Client: The target is RNA polymerase sigma-70 factor from Mucilaginibacter: MIKPDTYSDRELLIALHCGDKKAFEALYFRYFAPLSSYAFKKLQDEYVVTELVQDVFVDIWKKRETLDTDGEVAGLLYAMMRNKALHELRARIIQSKHIEEFTQLHKNDTADVLTDGLYARQMEEKMLQAVNRLSPQCKNAFTLSRYEHLSYKEIAEKMSISVNTVEKHIGKALQHLRQEFQEYHLPVIILLGLMELAIQK

The starting antibody Fv, numbered sequentially along each chain, is: VH: QVQLKQSGPGLVQPGGSLSITCTVSGFSLTDYGVHWVRQSPGKGLEWLGVIRSDGKTDYNTPFTSRLSINKDNSKSQVFFKMNSLQSNDTAIYYCARSVFEKMPAFDYWGQGTLVTVSA VL: DIQMTQSPVILSVSPGERVSFSCRASQSIKKPLHWYQQRTNGSPRLLIKYADILESGIPSRFSGSGSGTDFTLSINSVESEDIADYYCQQSSSLPLTFGAGTKLELK

Predicted starting complex, target first:
Amino acid sequence: MIKPDTYSDRELLIALHCGDKKAFEALYFRYFAPLSSYAFKKLQDEYVVTELVQDVFVDIWKKRETLDTDGEVAGLLYAMMRNKALHELRARIIQSKHIEEFTQLHKNDTADVLTDGLYARQMEEKMLQAVNRLSPQCKNAFTLSRYEHLSYKEIAEKMSISVNTVEKHIGKALQHLRQEFQEYHLPVIILLGLMELAIQK
Amino acid sequence: QVQLKQSGPGLVQPGGSLSITCTVSGFSLTDYGVHWVRQSPGKGLEWLGVIRSDGKTDYNTPFTSRLSINKDNSKSQVFFKMNSLQSNDTAIYYCARSVFEKMPAFDYWGQGTLVTVSA
Amino acid sequence: DIQMTQSPVILSVSPGERVSFSCRASQSIKKPLHWYQQRTNGSPRLLIKYADILESGIPSRFSGSGSGTDFTLSINSVESEDIADYYCQQSSSLPLTFGAGTKLELK
């Protein structure tokens, strides 16, 4: 895994446009925490925020070949995140006021929203299957970090091990998962990279 | 401090074999590709091939039958081997690092290994 | 194979002058054009990547431009340490190819 802050946004965008997986991973590492913080201020729901950030990166990967390599990738990512957060907020307002009407209106939603969610869900399911094949110590540390969102310090306390040992277990887990998905789609590899960045915070 | 250090110069008889070891430090061979480029008075800078982070290789077409690039990730070493050298293979041989597999640029180079093929 | 043609073969300029190096590709490449400096007895040194991105640690007097087939490396105000050979390299397709180089010398 390359160090995320060594390369400029523009360099990463040029390489992403050409389909480079390391560039995509680096962009994801760089922007996961800022995008999550931005969306969390609006949504106050850690699970929804994580899903929306993943959707942003799935979308940018899908349209990588049409990206303007002279553009500002940060501006694009925040615009995408803002639109997804506003869509989520609008859905919450409708649900809270008109739960029965909201149920009837969803019958007519377009397949575009469903299709994007299905792709991300399929990738998460494949990752969960791979997580179950990890060694017990690596699986436990990884699961606490990814699904319970504990910091390295909190994981170390809960597992009665040092912070360095937690870092080692999570590093091994991510390395194993990356190797297992080497031949699969880049979004799964990037989800693994996103977990590593989130753990550092 | 990224560094690529190459094994020393070679004098090769016509038809002989060349082996160069590129030992890297400051980065992992599981994250970066290593390319081989030679420089000669007749052909200038000439790309020979690459071993990628995942171990896959690509060779420039004229060299596919006589060039082999391997690595040992745990020792941080890349091994370059070329067979059937002739006088026009006299050159300085470089290993060079790339971060991206698509559209690579070579940000760090070895010091070069002078290889002379003479009778 | 994409051929890279550099011109001129030699540039002779006075210190402080602006100089430009030309590199032309035999077929269109978008941005994957890189520039290297090589001083006597040295290894190549990356200056400009992707046509116009300055590599970290390279003086700001160096700049690059171009896309497609025509690319330019420029030195805004030449210094004596800039005496070297300059090479362009494409990475749009394999095999990766280099220009023949332009030698910069001072009058």

Consultant: Every structure and every effect on binding discussed here comes from computation rather than experiment.

Client: VL D52, in CDR-L2, forms a salt bridge with target R10. What's the binding verdict on D52Y?

Consultant: Unfavorable: predicted binding is weaker. The tyrosine rests against R10, but the salt bridge is gone, and VH D31 loses its packing against target M1. A neutral ring is probably a poor substitute for a negative charge beside this arginine. The starting design remains the parent.

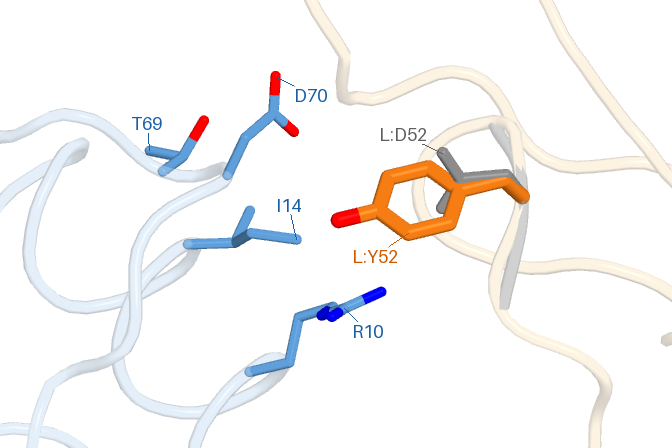
VL D52Y near target R10, I14, T69 and D70, with the old side chain gray, the new one orange and target residues blue. The close-ups each come from a single predicted structure, whose polar contacts are dashed; some don't hold up in repeat predictions, and the text doesn't count them.

Client: Next door, VL I53 lies against target R10 and E11. Does the I53F mutant enhance binding?

Consultant: No, predicted binding is essentially unaltered, so I53 stays. The phenylalanine only grazes target S8, R10 and E11, while VL Y50 gains a hydrogen bond to E11. Looser packing and the new bond may offset each other.

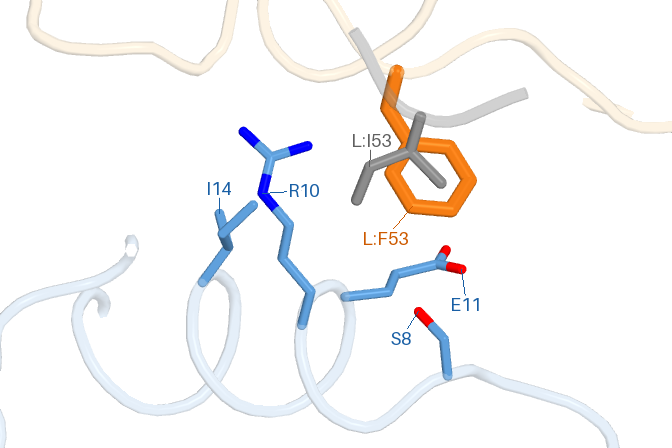
VL I53F with target S8, R10, E11 and I14.

Client: The framework residue VL K49 leans on target E11 and makes a salt bridge with it. What does K49L do to binding?

Consultant: It greatly weakens predicted binding, and the mutation is dropped. The mutant cannot be placed reliably on the target, so its contacts are unknown. Leucine has no charge to offer E11, which suggests that the salt bridge is an important anchor.

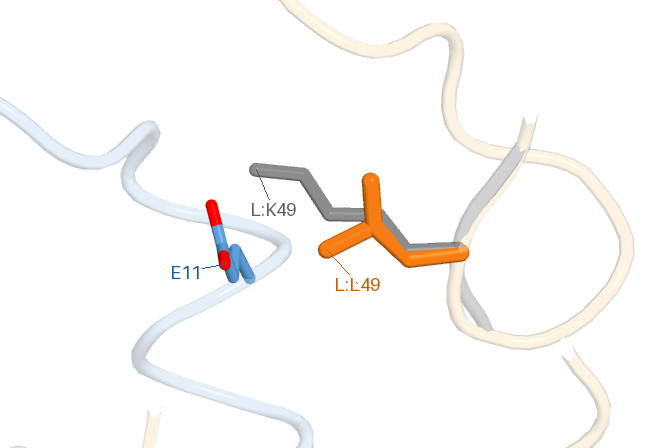
VL K49L laid onto the parent's pose, beside target E11.

Client: VL Y50, in CDR-L2, sits against target E11 and I14. True or false: Y50W would cost the antibody some of its binding.

Consultant: True, the prediction is a loss of binding, so Y50 stays. Tryptophan still meets E11 and I14, but the antibody shifts. VH S53 loses its hydrogen bond to target K22, and packing disappears between VH V99 and target I2 and between VL K49 and E11. The larger ring seems to fit only by disturbing the rest of the interface.

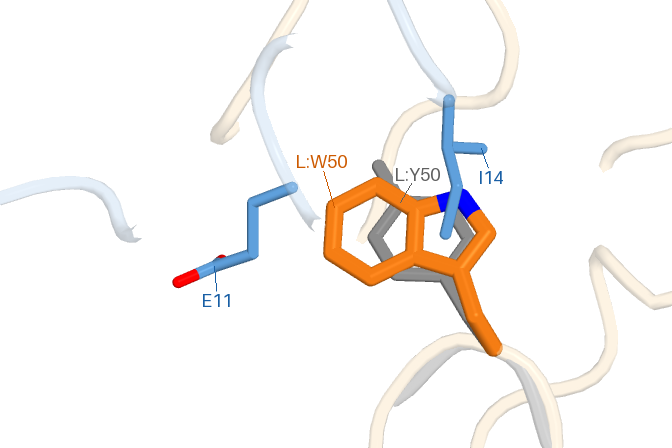
VL Y50W with target E11 and I14.

Client: VH F100, in CDR-H3, nestles among target Y7, E11, L12, A15, D20 and A23. I wonder how F100K affects recognition of the target.

Consultant: Recognition is predicted to suffer badly, and no trustworthy binding arrangement emerges. The likely problem is that a flexible, charged side chain replaces a ring in a largely nonpolar hollow, and the acidic residues nearby apparently do not compensate. The parent keeps F100.

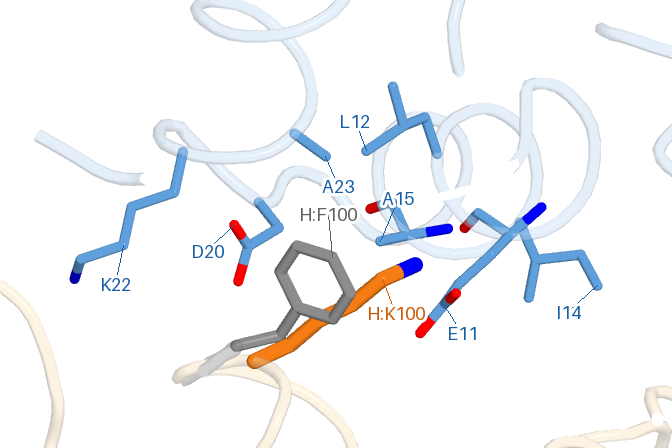
VH F100K laid onto the parent's pose, among target E11, L12, A15, D20 and A23.

Client: VH S53, in CDR-H2, hydrogen-bonds to target K22. Rank S53A against the parent: which binds more strongly?

Consultant: Neither; they look equivalent in the prediction. Alanine lacks the hydroxyl and only brushes K22, so that hydrogen bond appears to contribute little. The mutation is not carried forward.

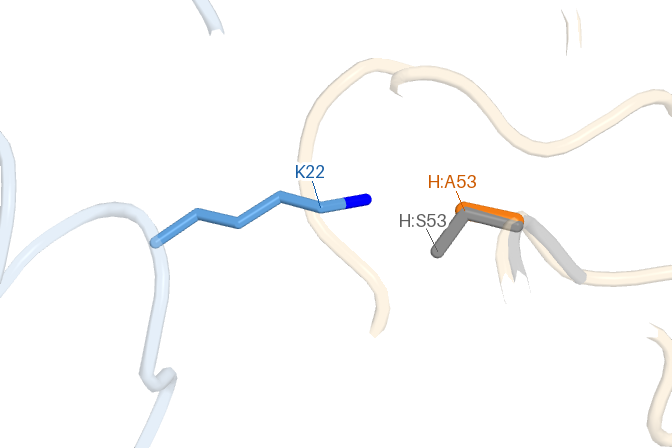
VH S53A beside target K22.

Client: Back to VH F100, in its hollow between target Y7, L12, A15 and their neighbors. What's the verdict on F100L?

Consultant: Unfavorable: computed binding is far weaker, with no dependable placement of the antibody, so F100 stays. Leucine is nonpolar, yet it fails as lysine does. Hydrophobicity alone therefore seems insufficient, and the site probably needs the size and flat shape of the ring.

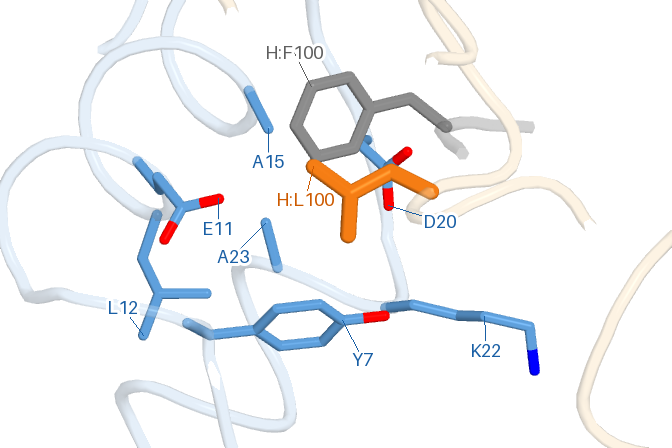
VH F100L among target Y7, E11, L12, A15, D20 and A23.

Client: VH E101, in CDR-H3, hydrogen-bonds through its backbone to target D20. Does E101R enhance binding?

Consultant: No, it sharply reduces predicted binding and is discarded. The modelled complex is too uncertain to read contacts from. A backbone bond alone does not explain this, since arginine could make it too. One possibility is that the reversed charge is repelled by nearby target K22.

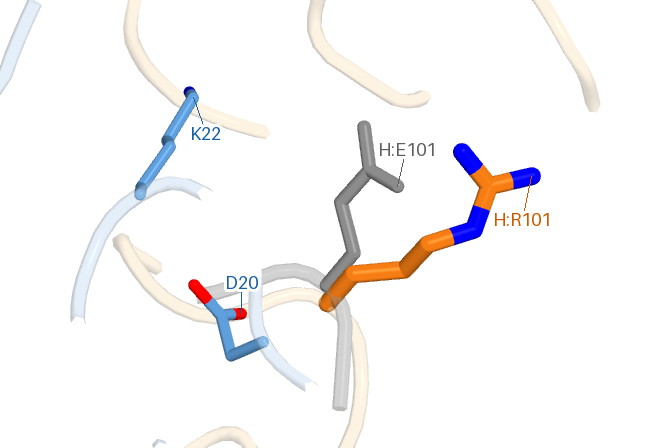
VH E101R with target D20 and K22.

Client: VH V99, also in CDR-H3, touches target I2 and Y7. What does V99W do to binding?

Consultant: It strengthens predicted binding, and this mutant becomes the parent. Tryptophan keeps I2 and Y7, reaches target K22 and A23, and makes a backbone hydrogen bond to K22. Elsewhere, VH D31 now meets target I2, VH E101 meets K22, and VL K30 meets target H17, although the bond from VH S53 to K22 is lost. The broad indole probably covers surface that valine cannot reach.

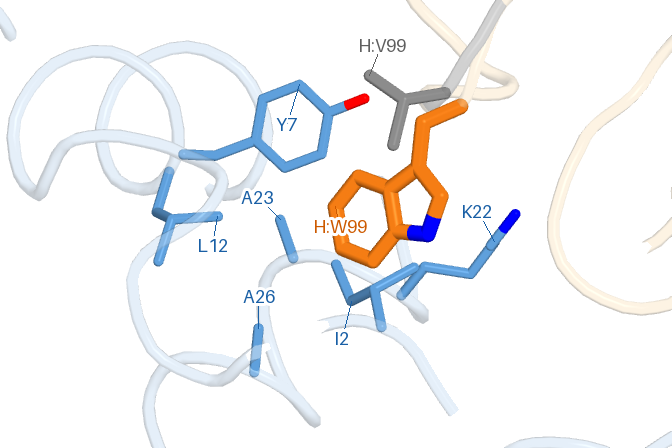
VH V99W with target I2, Y7, L12, K22, A23 and A26.

Client: In this parent, VH M103 of CDR-H3 contacts target I14 and A15. True or false: M103G would cost some binding.

Consultant: False; it is predicted to gain binding, and M103G joins V99W in the parent. Glycine makes no lasting contact with the target, so the contacts do not explain the gain. Removing the side chain may relieve crowding or let the loop adopt a more favorable shape.

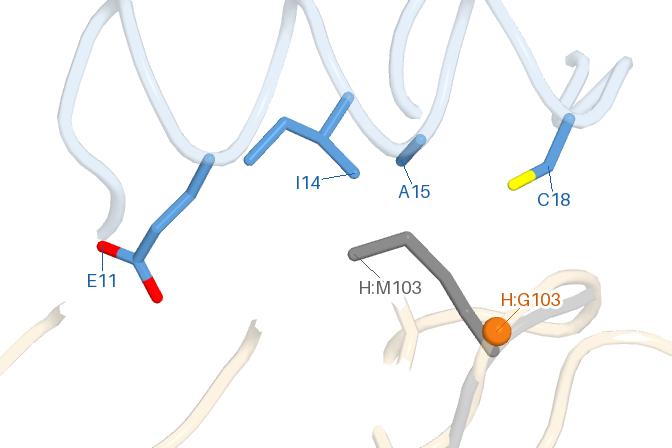
VH M103G near target E11, I14, A15 and C18.

Client: VH A105, further along CDR-H3, has no stable contact with the target. Help me understand the effect of A105F on recognition.

Consultant: Modelled recognition improves, and A105F is carried forward too. The phenylalanine reaches target Y7, which VH W99 and F100 also touch. It likely extends an aromatic cluster around that tyrosine, across a gap too wide for alanine.

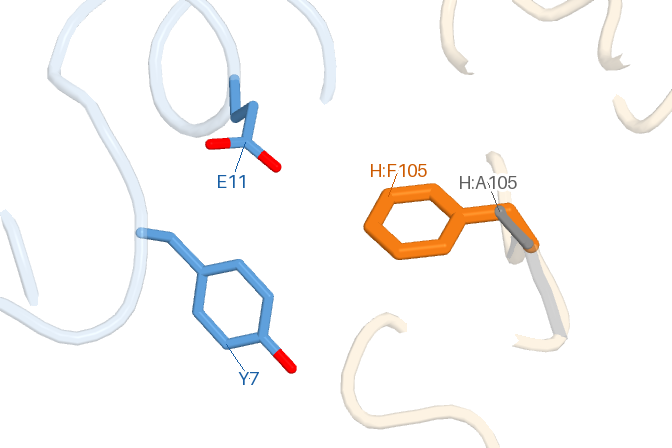
VH A105F with target Y7 and E11.

Client: VL K31, in CDR-L1, sits near the like charge of target R10, touches target I14 and forms a salt bridge with target D70. Which binds more strongly, K31Y or the parent?

Consultant: The parent is predicted to bind more strongly, so K31 stays. Tyrosine keeps the I14 contact and both touches and hydrogen-bonds to target T69. The lost salt bridge to D70 apparently outweighs those additions and any relief of repulsion from R10.

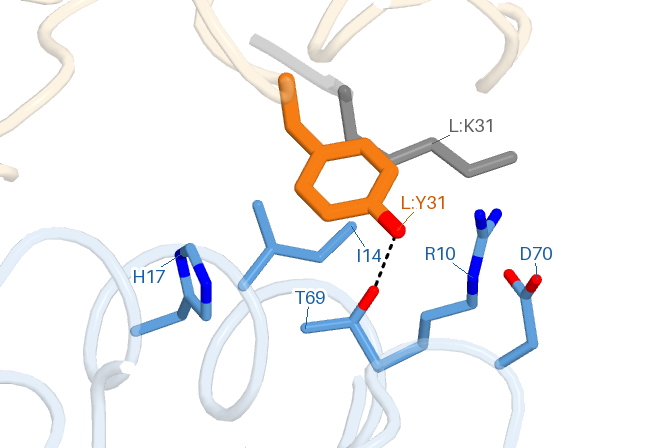
VL K31Y with target R10, I14, H17, T69 and D70.

Client: VL E55, in CDR-L2, makes no persistent contact with the target. What's the binding verdict on E55Q?

Consultant: Indifferent: no real change is predicted, and the parent stands. Glutamine does not engage the target either, so this charge is probably too distant to matter.

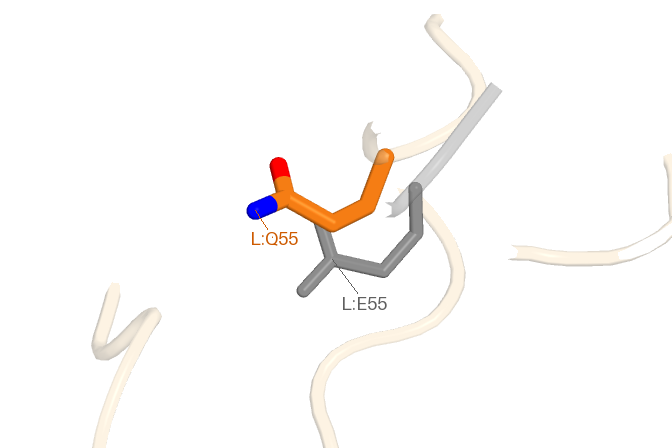
Close-up of VL E55Q.

Client: VH F106, in CDR-H3, also lacks a regular partner on the target. Does F106L enhance binding?

Consultant: No, computed binding is about the same, and F106 stays. Leucine likewise remains clear of the target. The swap that is so costly at VH F100 seems harmless where the ring lies outside the interface.

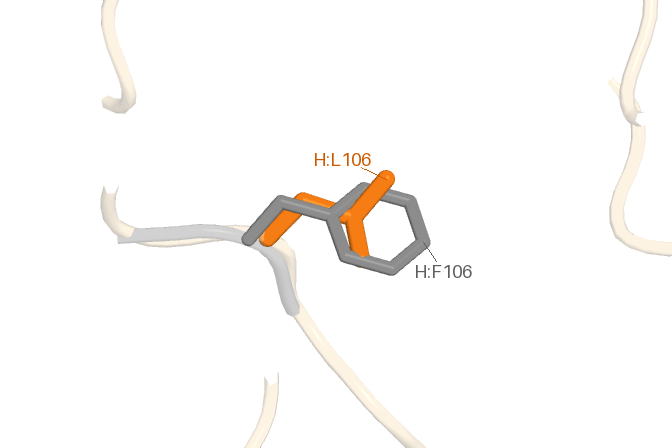
Close-up of VH F106L.

Client: In the current parent, VL I53 rests against target R10 alone. What does I53T do to binding?

Consultant: It weakens predicted binding and is not kept. Threonine hydrogen-bonds to R10 in place of the packing, and VH F100 loses its contact with target D20. Given that phenylalanine is tolerated here in the starting design, nonpolar bulk may serve this position better than a small polar group.

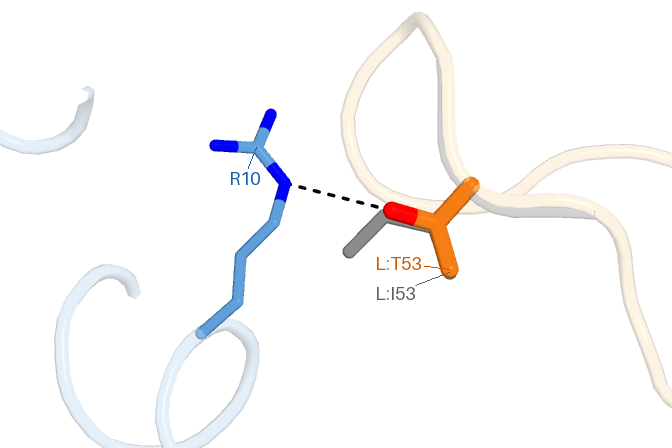
VL I53T beside target R10.

Client: VL I29, in CDR-L1, has no sustained contact with the target. True or false: I29V would cost some binding.

Consultant: False; binding is expected to be retained. Valine also stays out of contact, and the loop presumably tolerates the slightly shorter side chain. With nothing gained, the parent keeps I29.

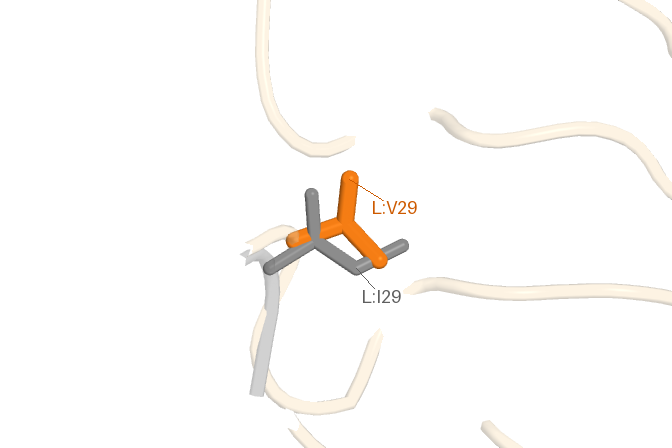
Close-up of VL I29V.

Client: VH F105 now lies against target Y7. I wonder what F105R means for recognition.

Consultant: Predicted recognition suffers, so F105 stays. Arginine gives up Y7 for a salt bridge with target E11. VH Y32 gains a hydrogen bond to Y7 and VH W99 reaches target L12, but VH F100 loses its contacts with target E11, D20 and A23. The new interactions probably cannot repay the missing ring and the looser seating of F100.

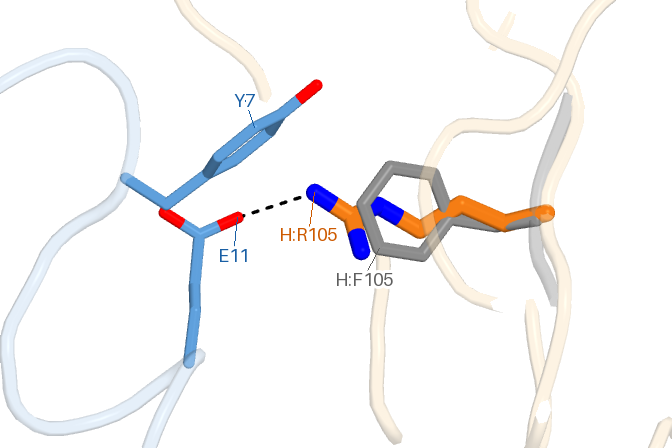
VH F105R with target Y7 and E11.

Client: Which design comes out best overall?

Consultant: The one carrying VH V99W, M103G and A105F, with VL unchanged. Its predicted binding is far stronger than that of the starting design, and its interface is modelled with confidence, though whether it really binds is unknown. Its sequence is: VH: QVQLKQSGPGLVQPGGSLSITCTVSGFSLTDYGVHWVRQSPGKGLEWLGVIRSDGKTDYNTPFTSRLSINKDNSKSQVFFKMNSLQSNDTAIYYCARSWFEKGPFFDYWGQGTLVTVSA VL: DIQMTQSPVILSVSPGERVSFSCRASQSIKKPLHWYQQRTNGSPRLLIKYADILESGIPSRFSGSGSGTDFTLSINSVESEDIADYYCQQSSSLPLTFGAGTKLELK

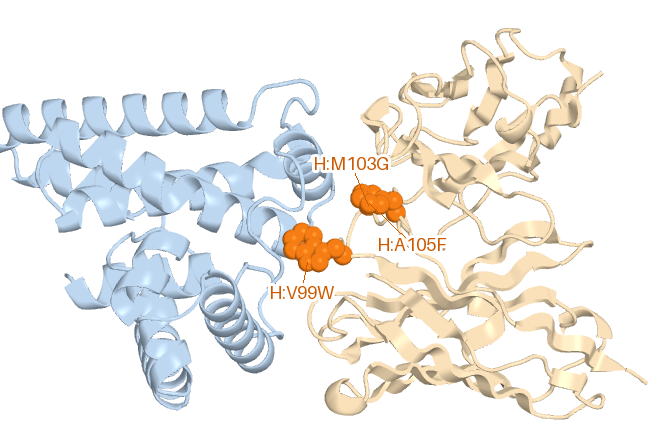
The whole final complex, with the target pale blue, the antibody pale orange and the side chains that differ from the start as orange spheres.

Client: What does this target want from a binder?

Consultant: The predictions favor an aromatic CDR-H3 gathered around target Y7. At its center is phenylalanine at VH 100, in the hollow lined by target Y7, L12, A15 and A23. Tryptophan at VH 99 spans target I2, Y7 and K22, and phenylalanine at VH 105 adds another ring against Y7. The backbone of VH E101 and K102 holds target D20, and glycine is preferred to methionine at VH 103, so more bulk does not help everywhere.

On VL, they favor complementary charges: K49 for target E11, D52 for target R10 and K31 for target D70. Alongside these, VL 50 suits a tyrosine against target E11 and I14, and VL 53 a nonpolar side chain against R10.

They argue against replacing the VH F100 ring with leucine or lysine, putting arginine at VH 101 or 105, enlarging VL Y50 to tryptophan, or trading the VL salt bridges for neutral side chains. Conservative mutations away from the interface change little, and a new hydrogen bond or salt bridge is not favored when it comes at the expense of the packing around VH F100.